The target is a BclA C-terminal domain-containing protein from Dielma fastidiosa, possibly just one domain of it. Its site combines an exposed strand edge, a neighbouring nonpolar patch and loops bearing aromatic side chains.

Target sequence: MKIHNCRGFPITVYGGMFNHSAYLLQFTEANEEQALYFDGQSPSHDSIAFESGVFDAKSGFSLMPGTLILKEAGIYALDYTLCLAAGGDMECRVSVYADGVLLLNSMSVQQLSANTPMMFSRRTYYPLNAGARIQLMLHTKKAGLLMVGAKMSELLAEKLADL

The starting design is an 82-residue minibinder: MRRRRRGRRSGGEEELFEELKELLQELTDEFEELAETSGSEEVKEELKELYKKELQEYFDDDVEVNLYYDEDSGKLIPILRR

Co-folded model of the target and the binder:
């Protein structure tokens, strides 16, 4: 896949992070929240950066949640897709946080049945300041083991307008 | 070593998922104890390989299982790649 940069077309400020791998998340308490991991950055405009943990075998097993950094202020569309399965029935909530603050209209809430994958998807619009740090968060109603599915986990940001 | 005794009636995905949850909790507790006691790098490397082998039994052979640790959450994160 390649970015379509045609002569004469403006380059839209957009970018994202994705996960090609599945992974397991353990929630040890009810009503726990964890930021989600992403192993790569989608093709992105230079004003959108991606940070993830630095893996260093010499220092142990080190990982950090994926974070998009929006260098420009603007009105952004934030769009995510997440495939999630749980080992038991539970309510799960997926949402977007900007600088550690929940973006209320970003929430998707679903009731998972044990061992049945469920897709969470939502697109919302937010005014965001320069330097905003964007993470996708998962909240579970009760403790349990969950699997985040491969190749269907992504968070995208697209700048629609200046503030 | 401390392999699960699988003579019990294990039937279907719910029991396997629960077994995997229990294993992952046990491995996470062991890893955190080592990290708090400043275990040697050799011990940590041996644990990495042992844990990966134990976890591999729950997945097809063509699935690569890697273990990462998130220091902020204190959790081991198995990442699965085909």
């Amino acid at each position: 896949m390649k970015i379509h940069n045609c002569r004469g077309f403006p380059i839209t400020v957009y970018g994202g992070m994705f996960n090609h791998s599945a992974y397991l998340l353990q929630f040890t308490e009810a009503n726990e929240e964890q930021a989600l991991y992403f192993d790569g950055q989608s093709p992105s405009h230079d004003s959108i950066a991606f940070e993830s943990g630095v893996f260093d075998a010499k220092s142990g097993f080190s990982l950090m949640p994926g974070t998009l950094i929006l260098k420009e202020a603007g009105i952004y569309a934030l769009d995510y897709t997440l495939c999630l399965a749980a080992g038991g029935d539970m309510e799960c909530r997926v949402s977007v946080y900007a600088d550690g603050v929940l973006l209320l209209n970003s929430m998707s809430v679903q009731q998972l049945s044990a061992n049945t994958p469920m897709m969470f998807s939502r697109r919302t619009y937010y005014p965001l300041n320069a330097g905003a740090r964007i993470q996708l968060m998962l909240h579970t109603k009760k403790a349990g083991l969950l699997m985040v599915g491969a190749k269907m986990s992504e968070l995208l940001a697209e700048k629609l307008a200046d503030l | 070593m401390r392999r699960r005794r699988r003579g019990r009636r294990s039937g279907g995905e719910e029991e396997l998922f629960e077994e995997l949850k229990e294993l992952l909790q046990e491995l996470t507790d062991e890893f955190e104890e080592l990290a708090e006691t400043s275990g040697s790098e050799e011990v940590k490397e041996e644990l990495k390989e042992l844990y990966k082998k134990e976890l591999q039994e729950y997945f097809d052979d063509d699935v690569e299982v890697n273990l990462y640790y998130d220091e902020d959450s204190g959790k081991l994160i198995p990442i699965l790649r085909r």

The binder's second strand pairs with the target backbone at Ala22 and Leu24. Its first helix lies across target Leu145, while its first strand and second helix approach target Phe61. All structures and changes in binding described here are predictions, not measurements. Each trial edits the incumbent, the best design so far, and is compared with it.

Once trial 1 changes glutamate 41 to methionine and isoleucine 79 to glutamine, the predicted interaction weakens sharply. Binder Glu41 only grazes target Lys58, whereas Ile79, in the pairing strand, rests on target Tyr23. The variant has no reliable placement on the target. A polar amide may be a poor substitute against that ring, though either edit could be responsible.

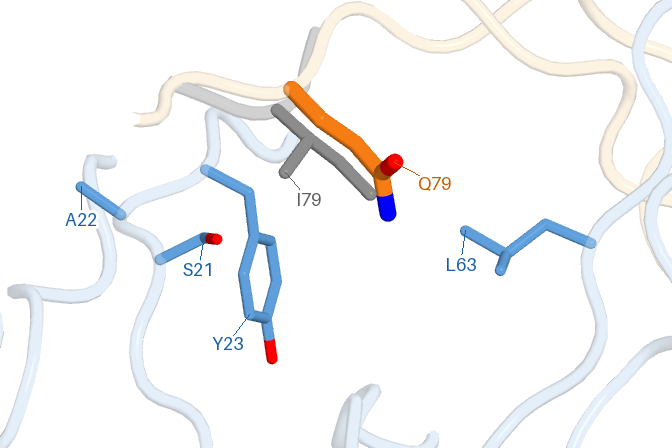
Isoleucine 79 to glutamine, overlaid on the incumbent's pose near target Ala22, Tyr23 and Leu63, with the old side chain gray, the new one orange and target residues blue, as in all the close-ups. These views use one predicted model apiece and draw its polar contacts as dashes; a bond that most other predictions lack is treated as absent in the text.

In trial 2, the edits glutamate 13 to arginine and leucine 67 to phenylalanine severely compromise predicted affinity. Binder Glu13, in the first helix, lies against target Asn115, and Leu67, in the first strand, against target Phe61. No dependable complex emerges, so the charge reversal cannot be separated from possible crowding by the larger ring.

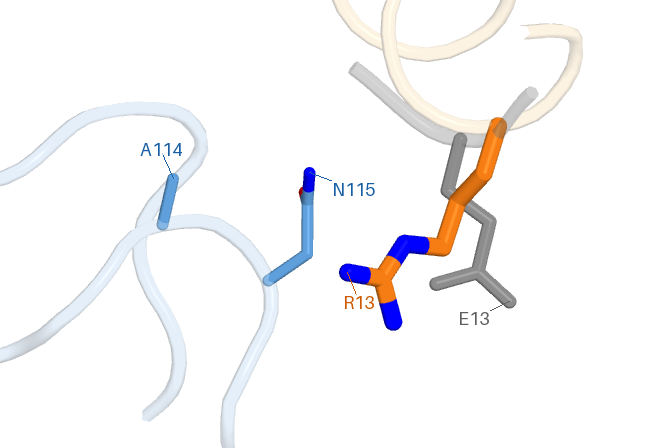
Glutamate 13 to arginine, overlaid on the incumbent's pose beside target Ala114 and Asn115.

For trial 3, consider leucine 24 to serine with leucine 80 to methionine, which greatly worsens predicted binding. The binder's helical Leu24 touches the target's Leu24 and Leu145, while binder Leu80 sits against target Ala22 and pairs with its backbone. The variant's position is uncertain. Serine would remove much of the nonpolar cover there, and methionine is more flexible than the leucine it replaces.

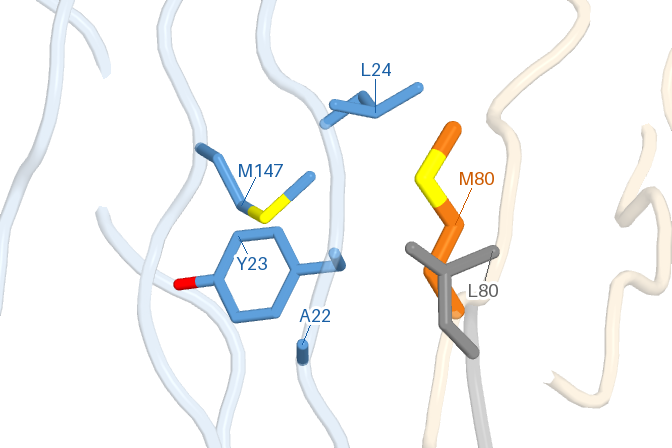
Leucine 80 to methionine, overlaid on the incumbent's pose near target Ala22, Leu24 and Met147.

The predicted affinity for trial 4, phenylalanine 17 to arginine with lysine 48 to glutamate, is heavily compromised. Binder Phe17 covers target Ala86, Gly87 and Leu145, and Lys48 reaches from the second helix to target Phe61. No trustworthy pose remains. Arginine would bring a charge onto a nonpolar patch, and glutamate offers an aromatic ring less hydrocarbon than lysine does; both may contribute.

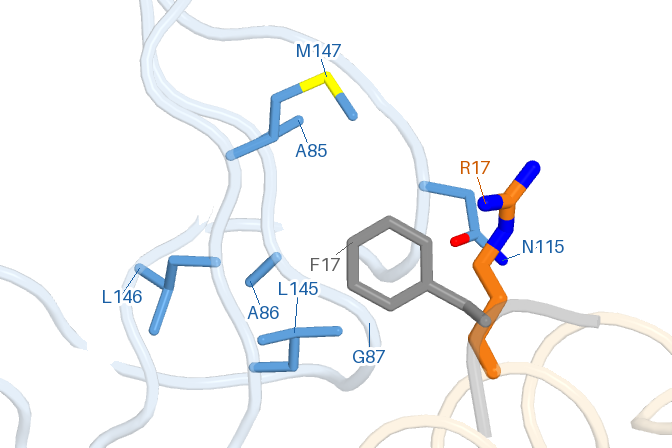
Phenylalanine 17 to arginine, overlaid on the incumbent's pose among target Ala86, Gly87 and Leu145.

With lysine 44 to leucine and serine 73 to threonine in trial 5, the binder is predicted to bind more avidly. Binder Lys44, in the second helix, and Ser73, in a loop, only brush target Phe61 and Tyr37 respectively, and neither replacement makes a lasting contact. Elsewhere, binder Arg81 gains a hydrogen bond to target Ser21 and a salt bridge to Asp39. Binder Tyr69 loses its backbone bond to target Leu63, and Asp70 its packing on target Tyr37. The benefit seems indirect, and both edits pass into the new incumbent.

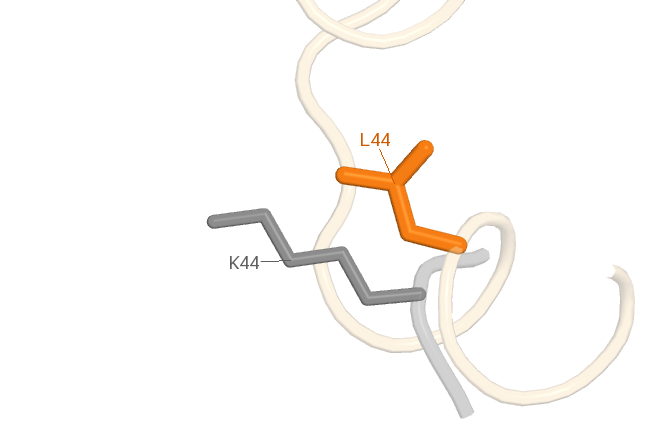
Lysine 44 to leucine, with no target residue near enough to be drawn.

Once trial 6 introduces tyrosine 68 to leucine and leucine 80 to phenylalanine, the modelled interaction weakens greatly. Binder Tyr68, in the first strand, has no persistent target contact in this incumbent, while Leu80 still pairs with target Ala22. The variant cannot be placed with confidence. A ring may be too bulky at 80, or Tyr68 may support the binder's own fold.

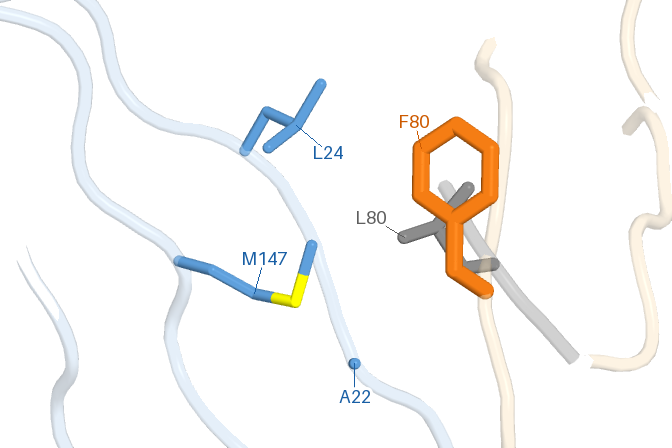
Leucine 80 to phenylalanine beside target Ala22, Leu24 and Met147.

In trial 7, the edits tyrosine 68 to methionine and aspartate 70 to glutamate cut predicted affinity steeply. Binder Met68 reaches target Phe55, Gly60 and Leu63, where the tyrosine had no firm hold. Further along the strand, Glu70 leans on target Tyr37 without the aspartate's hydrogen bond. The contacts do not readily explain so large a loss, and they show that added packing is no guarantee of improvement.

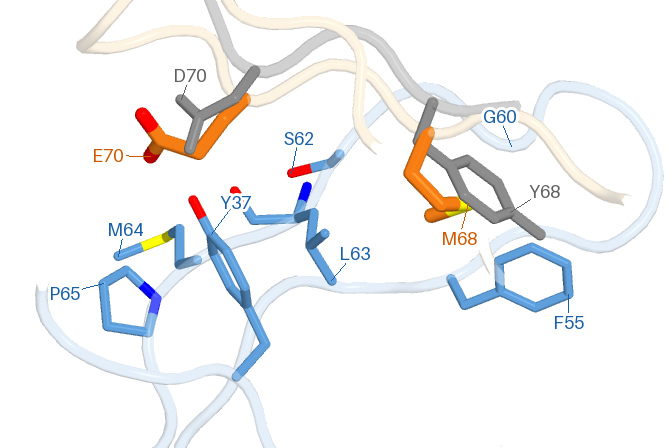
Tyrosine 68 to methionine and aspartate 70 to glutamate, with target Tyr37, Phe55, Gly60 and Leu63.

For trial 8, consider phenylalanine 17 to tryptophan with leucine 80 to glutamate, which makes predicted binding much worse. Binder Phe17 lies on target Gly87 and Leu145, and Leu80 on target Ala22; the variant finds no convincing pose. Tryptophan may overfill the first spot, and glutamate would put a charge in the second. Methionine, phenylalanine and glutamate at 80 all accompany large losses, suggesting a need for leucine's shape, though none is tested alone.

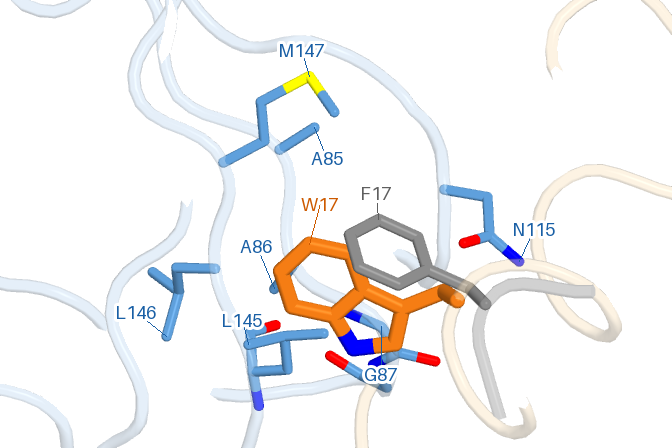
Phenylalanine 17 to tryptophan, overlaid on the incumbent's pose near target Ala86, Gly87 and Leu145.

The predicted affinity for trial 9, proline 78 to leucine with arginine 81 to histidine, is far lower. Both positions lie in the binder's pairing strand. Pro78 rests on target Leu24 and bonds to its backbone, while Arg81 engages target Ser21 and Asp39. The variant's docking is unresolved. Leucine lacks proline's backbone constraint, and the shorter, mostly neutral histidine is unlikely to preserve the salt bridge.

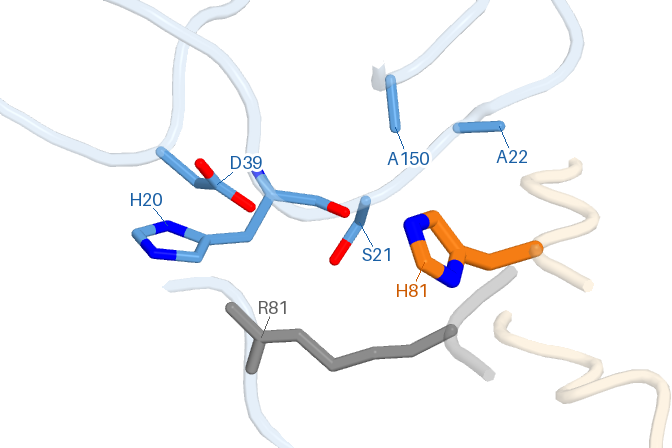
Arginine 81 to histidine, overlaid on the incumbent's pose near target Ser21 and Asp39.

With lysine 21 to phenylalanine and isoleucine 77 to arginine in trial 10, the binder is expected to bind far less avidly. Binder Lys21 extends from the first helix over target Gly144 and Leu145, and Ile77, in the second strand, nestles against target Tyr23 and Tyr37. No credible complex results. Burying arginine in place of a compact nonpolar side chain is a plausible cost, but the edits are not separated.

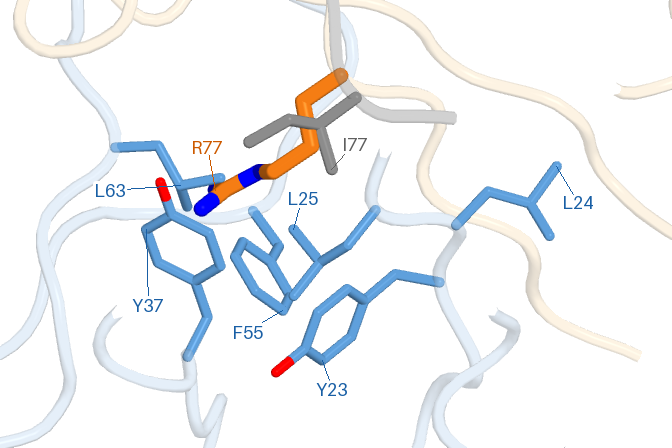
Isoleucine 77 to arginine, overlaid on the incumbent's pose among target Tyr23, Tyr37 and Leu63.

Once trial 11 brings in leucine 20 to glutamine and phenylalanine 59 to tyrosine, the computed interaction weakens drastically. Binder Leu20, in the first helix, meets target Leu24 and Leu145, while the loop residue Phe59 skims target Leu24 and Met147. The variant has no well-defined pose. Both edits add polar groups beside a greasy surface, where they would probably shed water without finding partners.

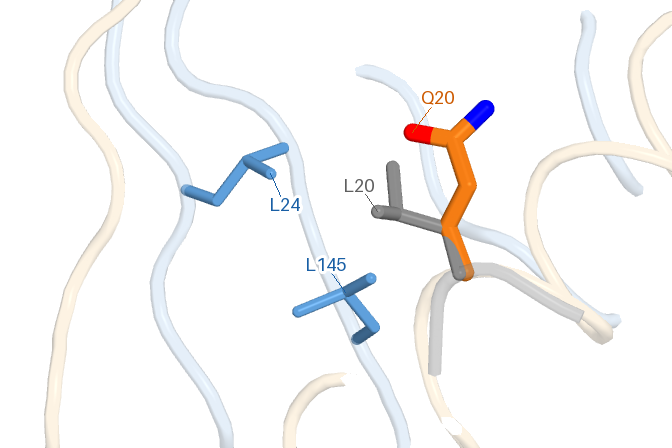
Leucine 20 to glutamine, overlaid on the incumbent's pose against target Leu24 and Leu145.

In trial 12, the edits leucine 16 to phenylalanine and lysine 21 to tyrosine greatly boost predicted affinity. Position 16, in the binder's first helix, makes no sustained target contact with either side chain. Tyr21 keeps lysine's contacts with target Gly144 and Leu145, and adds packing on Gln26 and a backbone hydrogen bond with it. Binder Phe31 and Lys48 also settle against target Phe61, and Tyr68 against target Val54.

A broad ring with a polar tip plausibly suits this border between nonpolar and polar surface, although Phe16 may help from within the binder. The phenylalanine tried earlier at 21 came with Arg77, so it does not show that the hydroxyl is essential. Phe16 and Tyr21 both join the incumbent.

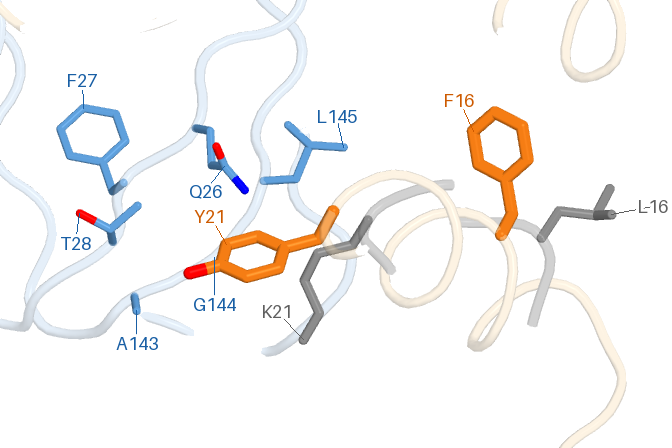
Lysine 21 to tyrosine and leucine 16 to phenylalanine, with target Gln26, Gly144 and Leu145.

For trial 13, consider leucine 55 to glutamine with proline 78 to valine, which worsens predicted binding by a wide margin. Binder Leu55, in the second helix, makes no regular target contact, whereas Pro78 pairs with target Leu24. The variant cannot be reliably positioned. Both replacements tried at 78 are nonpolar, hinting that proline's geometry matters, though glutamine at 55 could also disturb the fold.

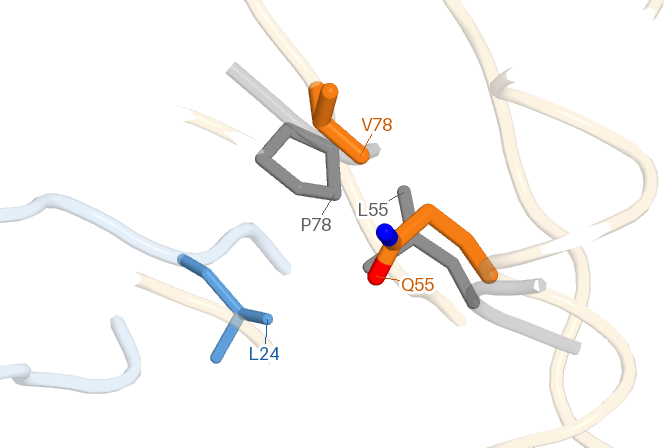
Proline 78 to valine and leucine 55 to glutamine, overlaid on the incumbent's pose with target Leu24.

The predicted affinity for trial 14, glutamate 14 to lysine with lysine 75 to tyrosine, is reduced. Binder position 14 stays at the fringe, near target Asn115. Lys75, in the second strand, forms a salt bridge with target Glu32, hydrogen-bonds to Thr28 and the Gln26 backbone, and touches Gln34. Tyr75 packs on target Gln26, Thr28 and Gln34 and hydrogen-bonds to Thr28 and Glu32, giving up the charge pair. Binder Tyr21 shifts its bond from target Gln26 to the Phe27 backbone, and the binder's own Thr28 bonds to Gln26. Either edit could account for the decline.

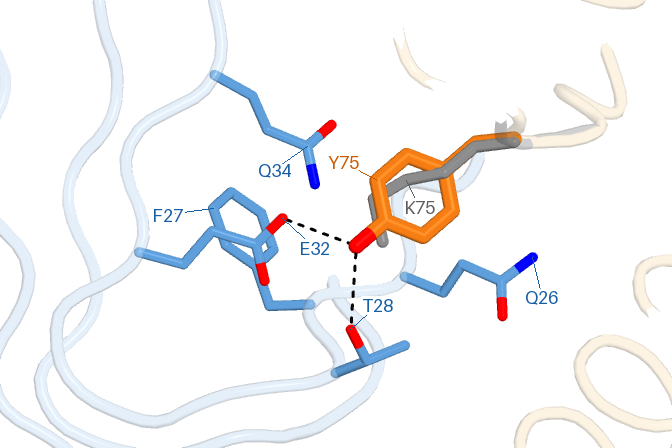
Lysine 75 to tyrosine among target Gln26, Thr28, Glu32 and Gln34.

With lysine 48 to leucine and aspartate 70 to alanine in trial 15, the binder is predicted to bind more tightly. Binder Leu48 keeps the contact with target Phe61, now without a charge beside the ring. Ala70 still touches target Tyr37 but cannot hydrogen-bond to it; binder Asp72 takes over that role and also meets target Pro65. Binder Thr73 replaces Lys75 against target Gln34. Nonpolar side chains seem to suit these aromatic neighbours, though neither edit can be credited alone. Both enter the incumbent.

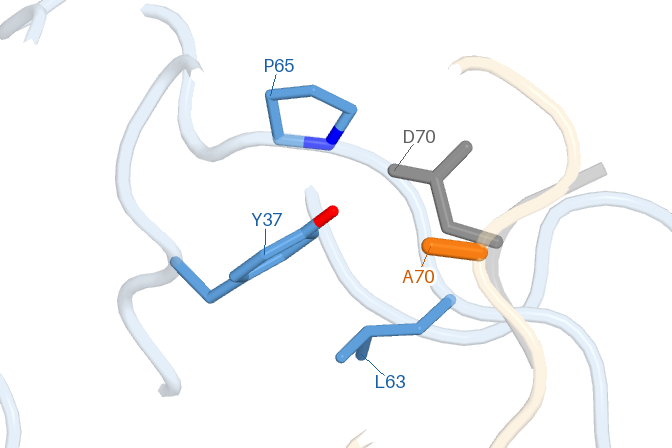
Aspartate 70 to alanine near target Tyr37, Leu63 and Pro65.

Once trial 16 introduces glutamate 41 to asparagine and lysine 75 to tyrosine, the predicted interaction persists essentially unaltered. Binder Asn41 lies against target Phe61, as the glutamate does. Tyr75 again trades lysine's salt bridge and Gln26 backbone bond for broader packing and hydrogen bonds to target Thr28 and Glu32. Binder Tyr21 and Thr28 rearrange as in trial 14. The exchange looks roughly even, and may mean that Lys14 caused the earlier decline, but the incumbent and partner edit both differ. Neither edit is kept.

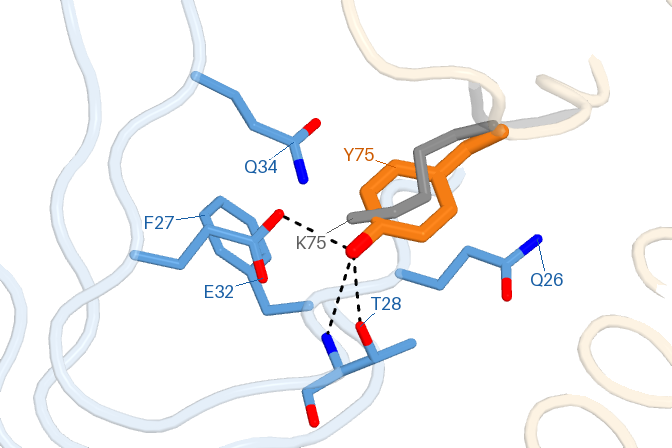
Lysine 75 to tyrosine beside target Gln26, Thr28, Glu32 and Gln34.

The best design overall comes from trial 15: MRRRRRGRRSGGEEEFFEELYELLQELTDEFEELAETSGSEEVLEELLELYKKELQEYFDDDVEVNLYYAEDTGKLIPILRR

It carries Phe16, Tyr21, Leu44, Leu48, Ala70 and Thr73. Its interface is confidently modelled, and its predicted binding is far better than that of the start.

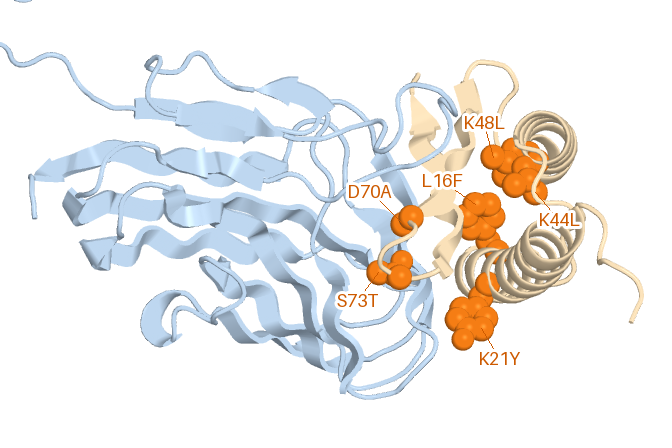
The whole final complex, with the target pale blue, the binder pale orange and side chains that differ from the start as orange spheres.

The predictions favor a binder strand paired with target Ala22 and Leu24, retaining Pro78 and Leu80, with branched nonpolar Ile77 and Ile79 against target Tyr23. Over target Leu145 they favor binder Phe17 and Leu20, with Tyr21 reaching on to target Gln26. Target Phe61 is well served by nonpolar neighbours, including binder Phe31, Leu44 and Leu48, alongside Tyr68 and backbone pairing from Tyr69. Near target Tyr37, a small Ala70 with Asp72 supplying the hydrogen bond does well. Binder Lys75 pairs with target Glu32, and tyrosine offers no evident advantage there.

The predictions disfavor polar or charged replacements at binder positions 17, 20, 24, 77, 79 and 80, larger rings at 17 and 80, and replacing Tyr68 or Pro78. Because every trial changes two residues, these preferences remain inferences about individual positions.